The target is Ubiquitin-related modifier 1.

Target sequence: MASDTLSLKIEFGGGLELLFSNIRSHKITLPHLVPIDNSMDGTSHVPSSSTPPSATDGDKPIKTKPADVTYLMHYLRDNLLKERAELFMENGTVRPGILVLINDTDWELEGEGEYELKDGDEIVFISTLHGG

Starting nanobody, numbered sequentially along the chain: QVQLQESGGGLVQAGGSLRLSCAASGSSFRIHSAGWYRQAPGKEREQVAGIDGYDDTEYADSVKGRFTISRDNDTVYLQMNSLKPEDTAVYYCAALVEDPARPDEAYLYWGQGTQVTVSS

Structure prediction before any mutation:
Amino acid sequence: MASDTLSLKIEFGGGLELLFSNIRSHKITLPHLVPIDNSMDGTSHVPSSSTPPSATDGDKPIKTKPADVTYLMHYLRDNLLKERAELFMENGTVRPGILVLINDTDWELEGEGEYELKDGDEIVFISTLHGG
Amino acid sequence: QVQLQESGGGLVQAGGSLRLSCAASGSSFRIHSAGWYRQAPGKEREQVAGIDGYDDTEYADSVKGRFTISRDNDTVYLQMNSLKPEDTAVYYCAALVEDPARPDEAYLYWGQGTQVTVSS
């Protein structure tokens, strides 16, 4: 099952680590494939342990897709964020003023939330907000 | 508008102590989570201490046992003891500041920095 997961390095900067237990760097493991039908299922925004242990429910295959940065953001919100989720995410993406780097490249050049995560990726979230 | 202002920096001999303060100005504002950061010339800025809204603290290994972060409603403190020349840096505070009149809103603020110089 090792090929079923991604090992990622997540880093917070610009003060965002204040929201994540004051720890700058996190190593996390995500499933490689995640469910894609959350638009009709209000409970499937949560990425947590949705590793499909029953993906083989025989007659009804569960549609999946590779985990992307959007999945990662929801995972971080739901599993590592200590409080104040609105300071990290807004309207399904990072709050305005947060920069996202994928392997040292601005995520805007990589497809933003739709970037397909790869094993060993380094994702950096940096706040540039300076107050109200 | 909230402003964070650091104070307490300066020149101190190795082995000495300094206490940094970071005050949020403005009526009815409250500091929630906060951290102290430092940047030495030619180095990346690093968090040396953090405290969350539950008063749980974290410290960089280089300062554990020597530095203590604390906070009250409008001020964050960093007590720095047993200072070493390698602690020389500009120190910045960052804090999540709540407006009690709007409890759903908090914002991250940075101070402008205060110089700490530890001479041997």
């Amino acid at each position: 099952m090792a090929s079923d997961t991604l090992s990622l390095k997540i880093e917070f900067g610009g003060g965002l680590e204040l929201l994540f237990s004051n720890i700058r760097s996190h190593k996390i493991t995500l499933p490689h494939l995640v469910p894609i039908d959350n638009s009709m299922d209000g409970t499937s925004h949560v990425p947590s342990s949705s590793t499909p242990p029953s993906a083989t429910d025989g007659d009804k295959p569960i549609k999946t897709k590779p985990a992307d940065v959007t999945y990662l953001m929801h995972y971080l919100r739901d599993n590592l964020l200590k409080e104040r989720a609105e300071l990290f995410m807004e309207n399904g993406t990072v709050r305005p003023g947060i920069l996202v780097l994928i392997n040292d490249t601005d995520w805007e050049l990589e497809g933003e939330g739709e970037y397909e995560l790869k094993d060993g990726d380094e994702i950096v979230f940096i706040s540039t907000l300076h107050g109200g | 508008q909230v402003q964070l202002q650091e104070s307490g920096g300066g020149l101190v001999q190795a082995g000495g102590s300094l206490r940094l303060s970071c005050a949020a100005s403005g009526s009815s504002f409250r500091i929630h989570s906060a951290g102290w950061y430092r940047q030495a010339p030619g180095k990346e800025r690093e968090q040396v201490a953090g405290i969350d809204g539950y008063d749980d603290t974290e410290y960089a290994d280089s300062v554990k046992g020597r530095f203590t972060i604390s906070r009250d409603n409008d001020t964050v403190y960093l007590q720095m003891n047993s200072l070493k020349p390698e602690d020389t840096a500009v120190y910045y505070c960052a804090a999540l500041v709540e407006d009690p009149a709007r409890p759903d809103e908090a914002y991250l603020y940075w101070g402008q920095g205060t110089q700490v110089t530890v001479s041997s």

All structures and binding outcomes here are computed predictions, and none comes from an assay.

Once A94T is introduced, the predicted interaction with the target weakens. Ala94, at the base of the binder's CDR3, only grazes target Leu18, and the threonine variant has no reliable modelled pose. A branched, polar side chain may fit poorly beside that leucine. The starting design remains the incumbent.

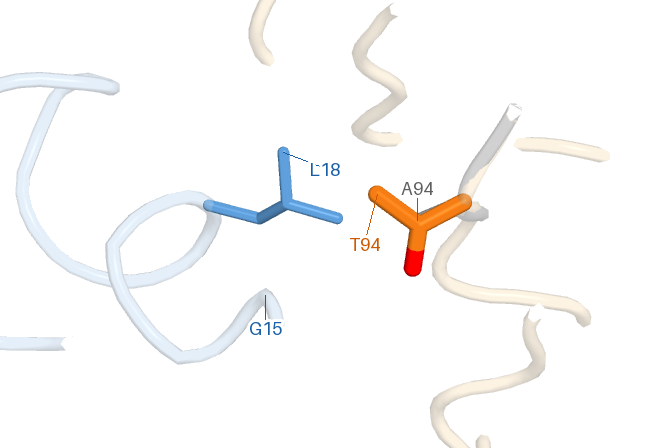
A94T beside target Gly15 and Leu18, with the old side chain gray, the new one orange and target residues blue. Throughout, dashed lines are the polar contacts of just the one model drawn; only those that persist from model to model count as bonds in the text.

The sequence containing G50N+Y107R is predicted to bind more loosely. In the incumbent, CDR2 Gly50 brushes target Asn22, and CDR3 Tyr107 rests against target Arg95 and Gly131. The variant cannot be placed with confidence. Arginine facing Arg95 could be repelled, but neither replacement is tested alone.

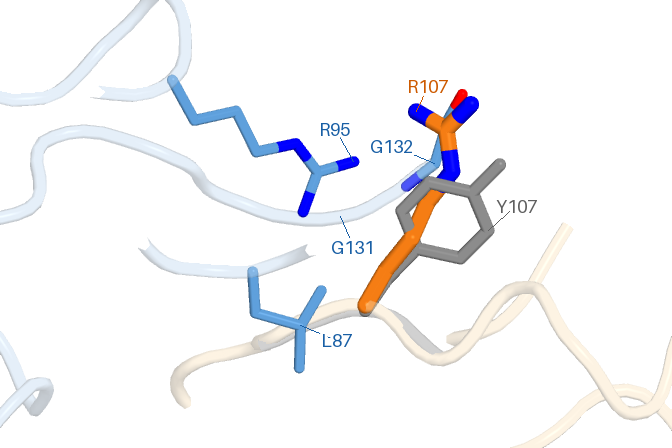
Y107R overlaid on the incumbent's pose, near target Leu87, Arg95 and Gly131.

With A34P+G35N+P103V, the binder likely ranks below the incumbent. All three original residues make marginal contact: CDR1 Ala34 with target Leu18 and Asn22, Gly35 with Leu18, and CDR3 Pro103 with target Arg84. No dependable pose emerges, perhaps because exchanging glycine and proline residues alters the backbone's preferred shape.

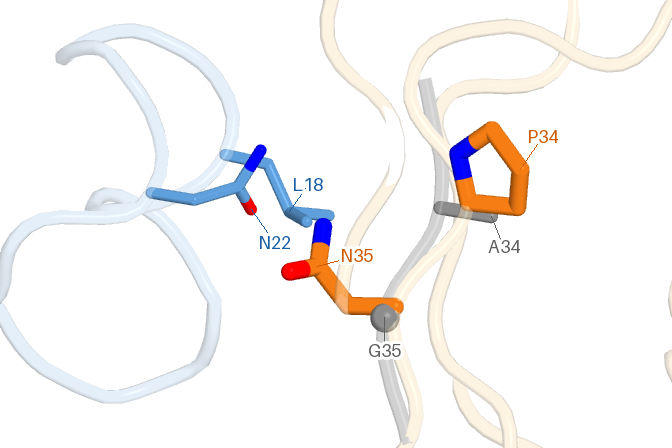
G35N and A34P overlaid on the incumbent's pose, near target Leu18 and Asn22.

Should G50D+D52I+Y107R be adopted, the target is expected to be held more weakly. Isoleucine cannot keep the salt bridge from CDR2 Asp52 to target Lys82. The binder also gains a charge near target Asn22 and loses the ring lying on Arg95. Its placement is uncertain, and any of these could contribute.

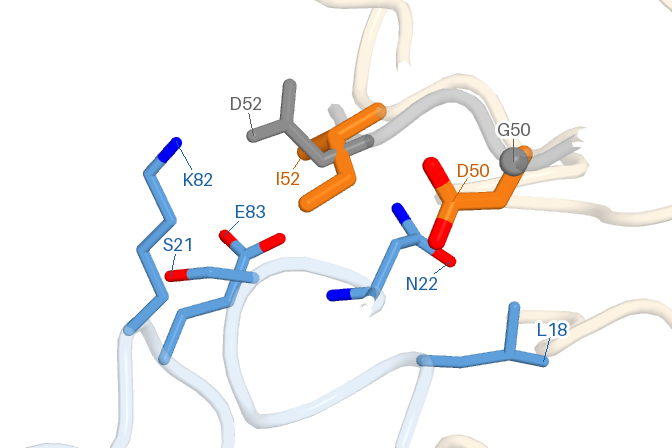
D52I and G50D overlaid on the incumbent's pose, near target Asn22 and Lys82.

With G53S in place, the binder outperforms the incumbent in prediction. CDR2 Gly53 hardly reaches target Glu83, whereas serine hydrogen-bonds to it. A small donor suits a carboxylate, which plausibly explains the gain. Binder Trp110 also picks up packing against target His130. This variant becomes the incumbent.

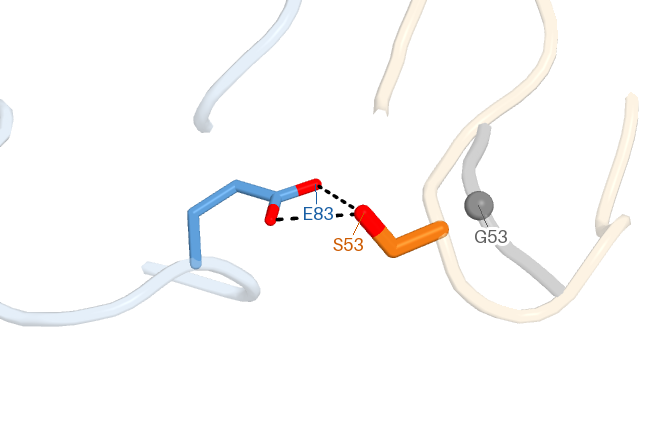
G53S beside target Glu83.

Once D52Q+L108S is introduced, the modelled interaction weakens sharply. Glutamine removes the binder's Asp52 charge opposite target Lys82, and serine shortens CDR3 Leu108, which lies against target Gly15. There is no trustworthy new pose, so lost charge pairing and nonpolar cover are only inferred causes.

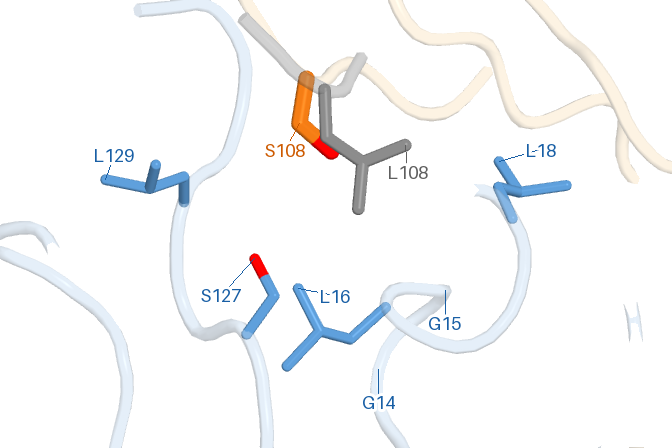
L108S overlaid on the incumbent's pose, near target Gly15, Leu16 and Leu129.

The sequence containing S33W+E58S+D104H is predicted to bind far more loosely. In the incumbent, CDR1 Ser33 packs against target Leu18 and hydrogen-bonds to its backbone, CDR2 Glu58 leans on target Asn22, and CDR3 Asp104 sits near the like-charged target Glu86. The variant finds no clear pose. Tryptophan may crowd Leu18, outweighing any relief of repulsion.

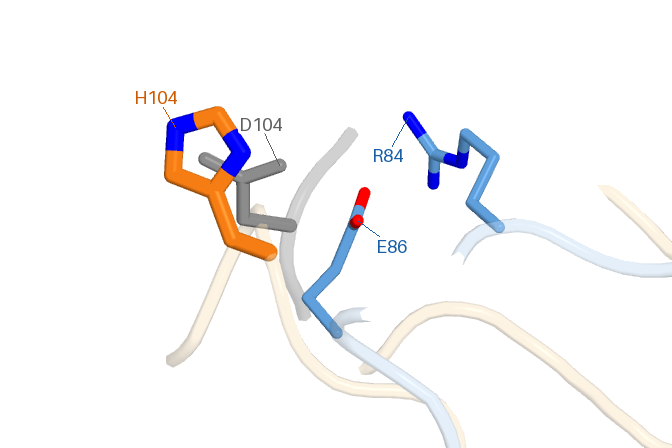
D104H overlaid on the incumbent's pose, near target Arg84 and Glu86.

With G35F+L96V, the binder likely ranks far below the incumbent. CDR3 Leu96 nestles against target Leu19, Glu83 and Leu87, and valine may be too short to do so. Phenylalanine adds a ring where binder Gly35 skims target Leu18. With no reliable pose, a gap and a clash both remain possible.

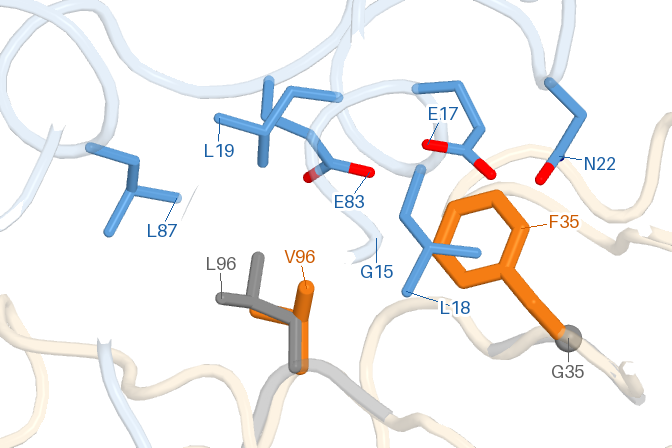
L96V and G35F overlaid on the incumbent's pose, near target Leu18, Leu19 and Leu87.

Should G35W+G50V+D56E be adopted, the target is expected to be held much more weakly. Binder Gly35 and Gly50 lightly touch target Leu18 and Asn22, respectively, while CDR2 Asp56 pairs with target Lys82. The new geometry is unresolved. Since glutamate keeps the charge, crowding at the former glycines is a reasonable suspicion.

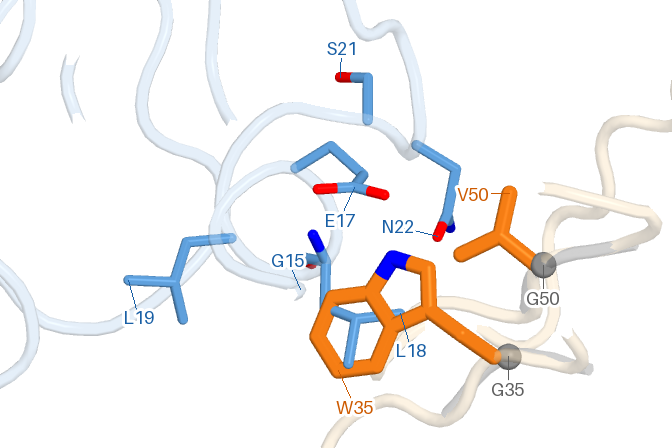
G35W and G50V overlaid on the incumbent's pose, near target Leu18, Ser21 and Asn22.

With A34G+D52Y+A94I in place, the binder is predicted to underperform the incumbent by a wide margin. Tyrosine forfeits the salt bridge to target Lys82, and of two binder alanines bordering target Leu18, one shrinks and the other grows. No convincing pose is available to separate these effects.

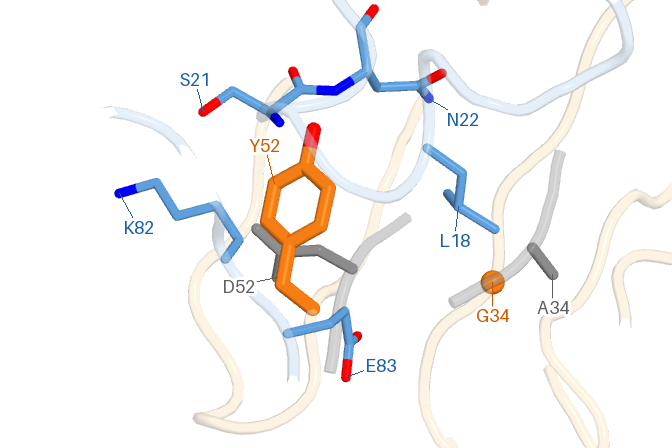
D52Y and A34G with target Leu18, Asn22 and Lys82.

Once Y54D+L108H is introduced, the computed interaction weakens greatly. CDR2 Tyr54 lies against target Lys82, and binder Leu108 against target Gly15. Both give way to more polar residues, and the variant cannot be reliably positioned. Any attraction between the new aspartate and Lys82 apparently fails to compensate.

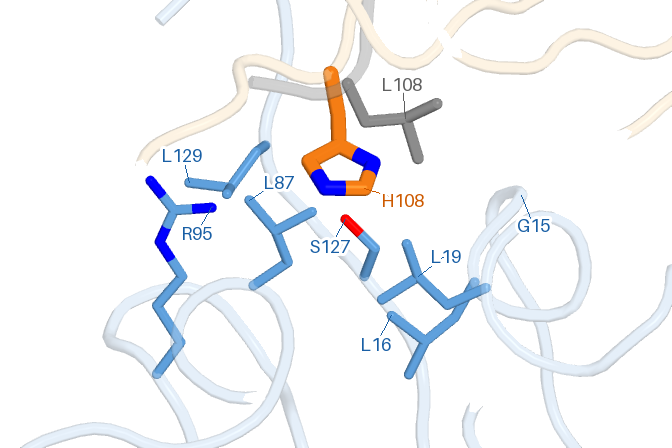
L108H overlaid on the incumbent's pose, near target Gly15, Leu19 and Leu129.

The sequence containing S33A+E58V+L96I is predicted to bind more tightly. Binder Ala33 gives up serine's hydrogen bond to the target Leu18 backbone, but still packs there and now meets target Glu83. Val58 keeps the contact with target Asn22, and Ile96 those with Leu19, Glu83 and Leu87. Better nonpolar fit is plausible, though the similar contacts single out no replacement. All three are carried forward.

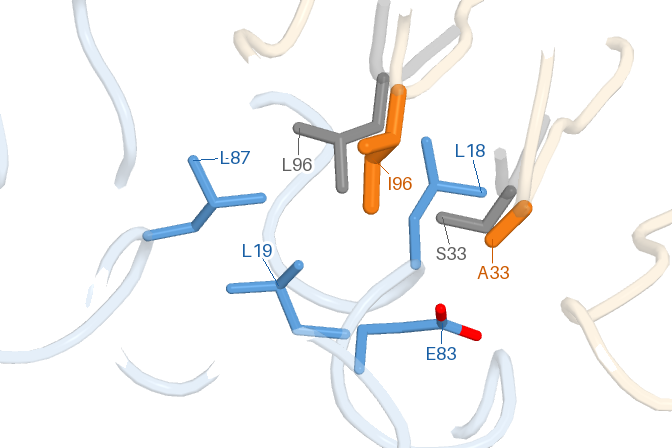
L96I and S33A with target Leu18, Leu19, Glu83 and Leu87.

With G35P+Y54F, the binder likely ranks well below the incumbent. Phenylalanine retains the ring that binder Tyr54 sets against target Lys82, while proline constrains the backbone where Gly35 approaches target Leu18. Proline seems the harsher change, but the pose is uncertain and the lost hydroxyl could also matter.

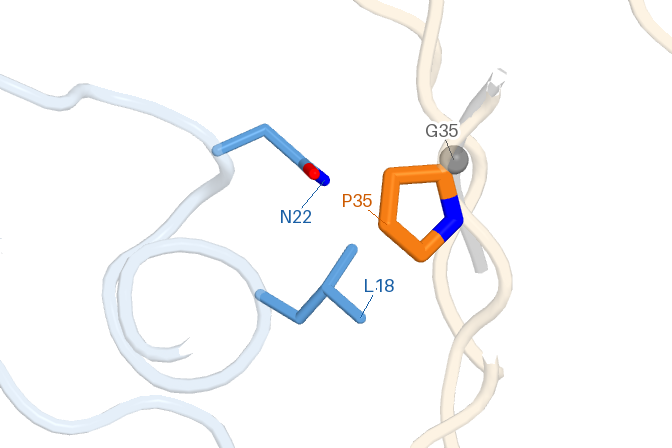
G35P overlaid on the incumbent's pose, near target Leu18 and Asn22.

Should V58S be adopted, the target is expected to be held more weakly. Binder Val58 packs against target Asn22, which serine scarcely reaches. Binder Ala33 and Ile96 also lose their packing with target Glu83. This lone replacement suggests that position 58 needs enough bulk to help seat the binder.

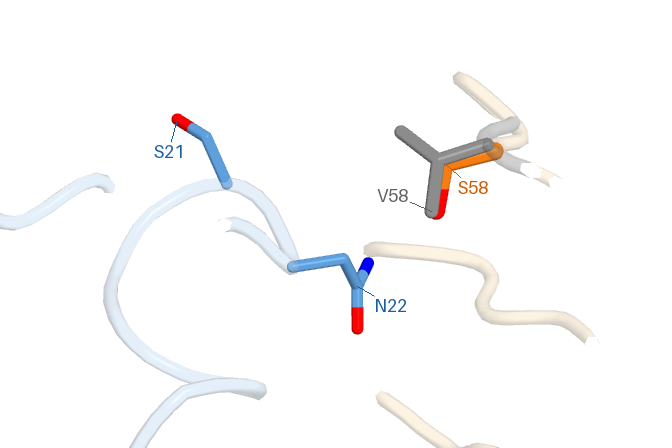
V58S beside target Ser21 and Asn22.

With I51T+Y109H in place, the binder is predicted to outperform the incumbent. CDR2 Thr51 grazes target Asn22 just as isoleucine does, and CDR3 His109 has no lasting contact where tyrosine rests on target Gly131. Binder Asp52 gains packing with target Lys82, while Ile96 loses it with Glu83. These contacts do not clearly explain the gain. Both replacements join the incumbent.

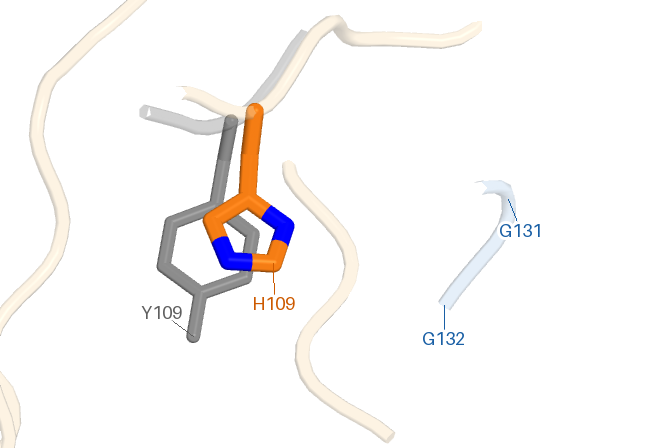
Y109H beside target Gly131 and Gly132.

Once D52L+A95V is introduced, the predicted interaction weakens severely. Binder Asp52 both packs and forms a salt bridge with target Lys82, and leucine offers a similar shape without the charge. Valine enlarges CDR3 Ala95 at the edge of target Leu18. Either could be responsible, and no credible pose results.

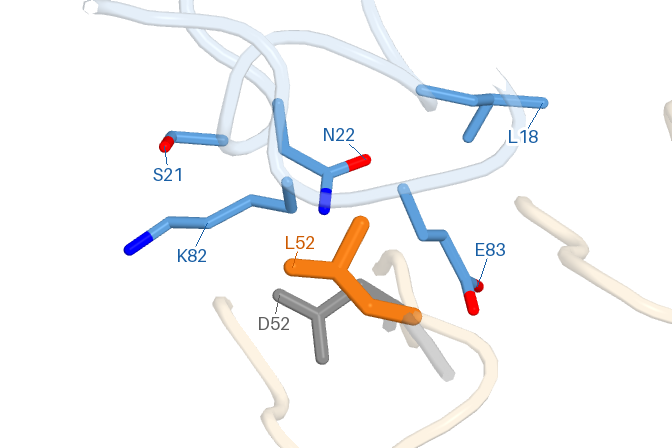
D52L with target Asn22, Lys82 and Glu83.

The sequence containing D52G+Y107H is predicted to bind much more loosely. Binder Gly52 loses the hold on target Lys82 and only brushes Asn22, while His107 trades packing for a hydrogen bond with target Arg95. Also gone are the packing of binder Ala33 on Leu18 and Tyr54 on Lys82, and the Ser53 backbone bond to Glu83. Asp52 may brace this whole patch, although its effect is not isolated.

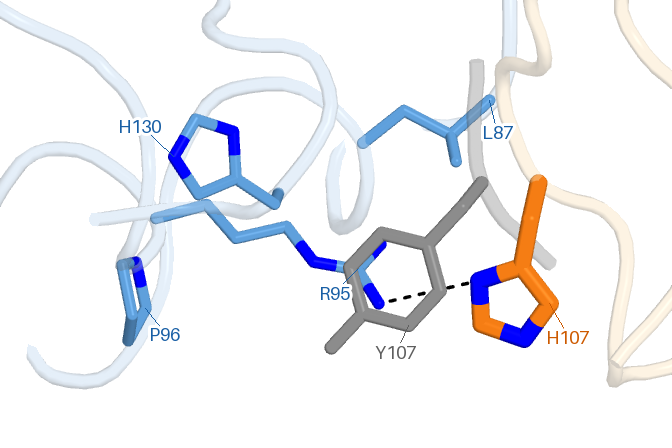
Y107H with target Leu87, Arg95, Pro96 and His130.

The best design carries S33A+I51T+G53S+E58V+L96I+Y109H. It ranks far above the start in predicted binding, and its interface is modelled with confidence.

Final sequence: QVQLQESGGGLVQAGGSLRLSCAASGSSFRIHAAGWYRQAPGKEREQVAGTDSYDDTVYADSVKGRFTISRDNDTVYLQMNSLKPEDTAVYYCAAIVEDPARPDEAYLHWGQGTQVTVSS

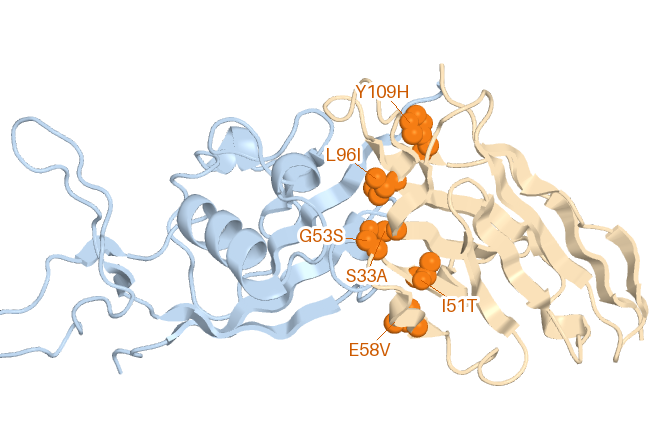
The final complex, with the target pale blue, the binder pale orange and side chains that differ from the start as orange spheres.

The predictions favor a binder that meets the target's Lys82, Glu83 and Arg84 with complementary chemistry. Acidic Asp52 and Asp56 and the Tyr54 ring engage Lys82, a small donor at 53 bonds to Glu83, and Glu98 pairs with Arg84. Ser53 is the only gain traced to a single replacement.

They also favor compact packing around the target's Leu18, Leu19 and Asn22: a small residue at binder position 33, isoleucine or leucine at 96, and valine over serine at 58. In CDR3, Tyr107 and the backbones of Asp104 and Ala106 hold target Arg95, while nonpolar Leu108 covers Gly15. Framework Tyr37, Gln47 and Trp110 contact target Glu17, Asn22 and Gly14, respectively, though no variant tests them. The ring contact at binder position 109 appears dispensable.

The changes to avoid in the binder are removing the acid at 52, replacing Gly35 or Gly50, enlarging the small residues around target Leu18, making 108 polar, and swapping Tyr107 for arginine or histidine. Apart from A94T, these cautions rest on combined replacements, so each position's share remains an inference.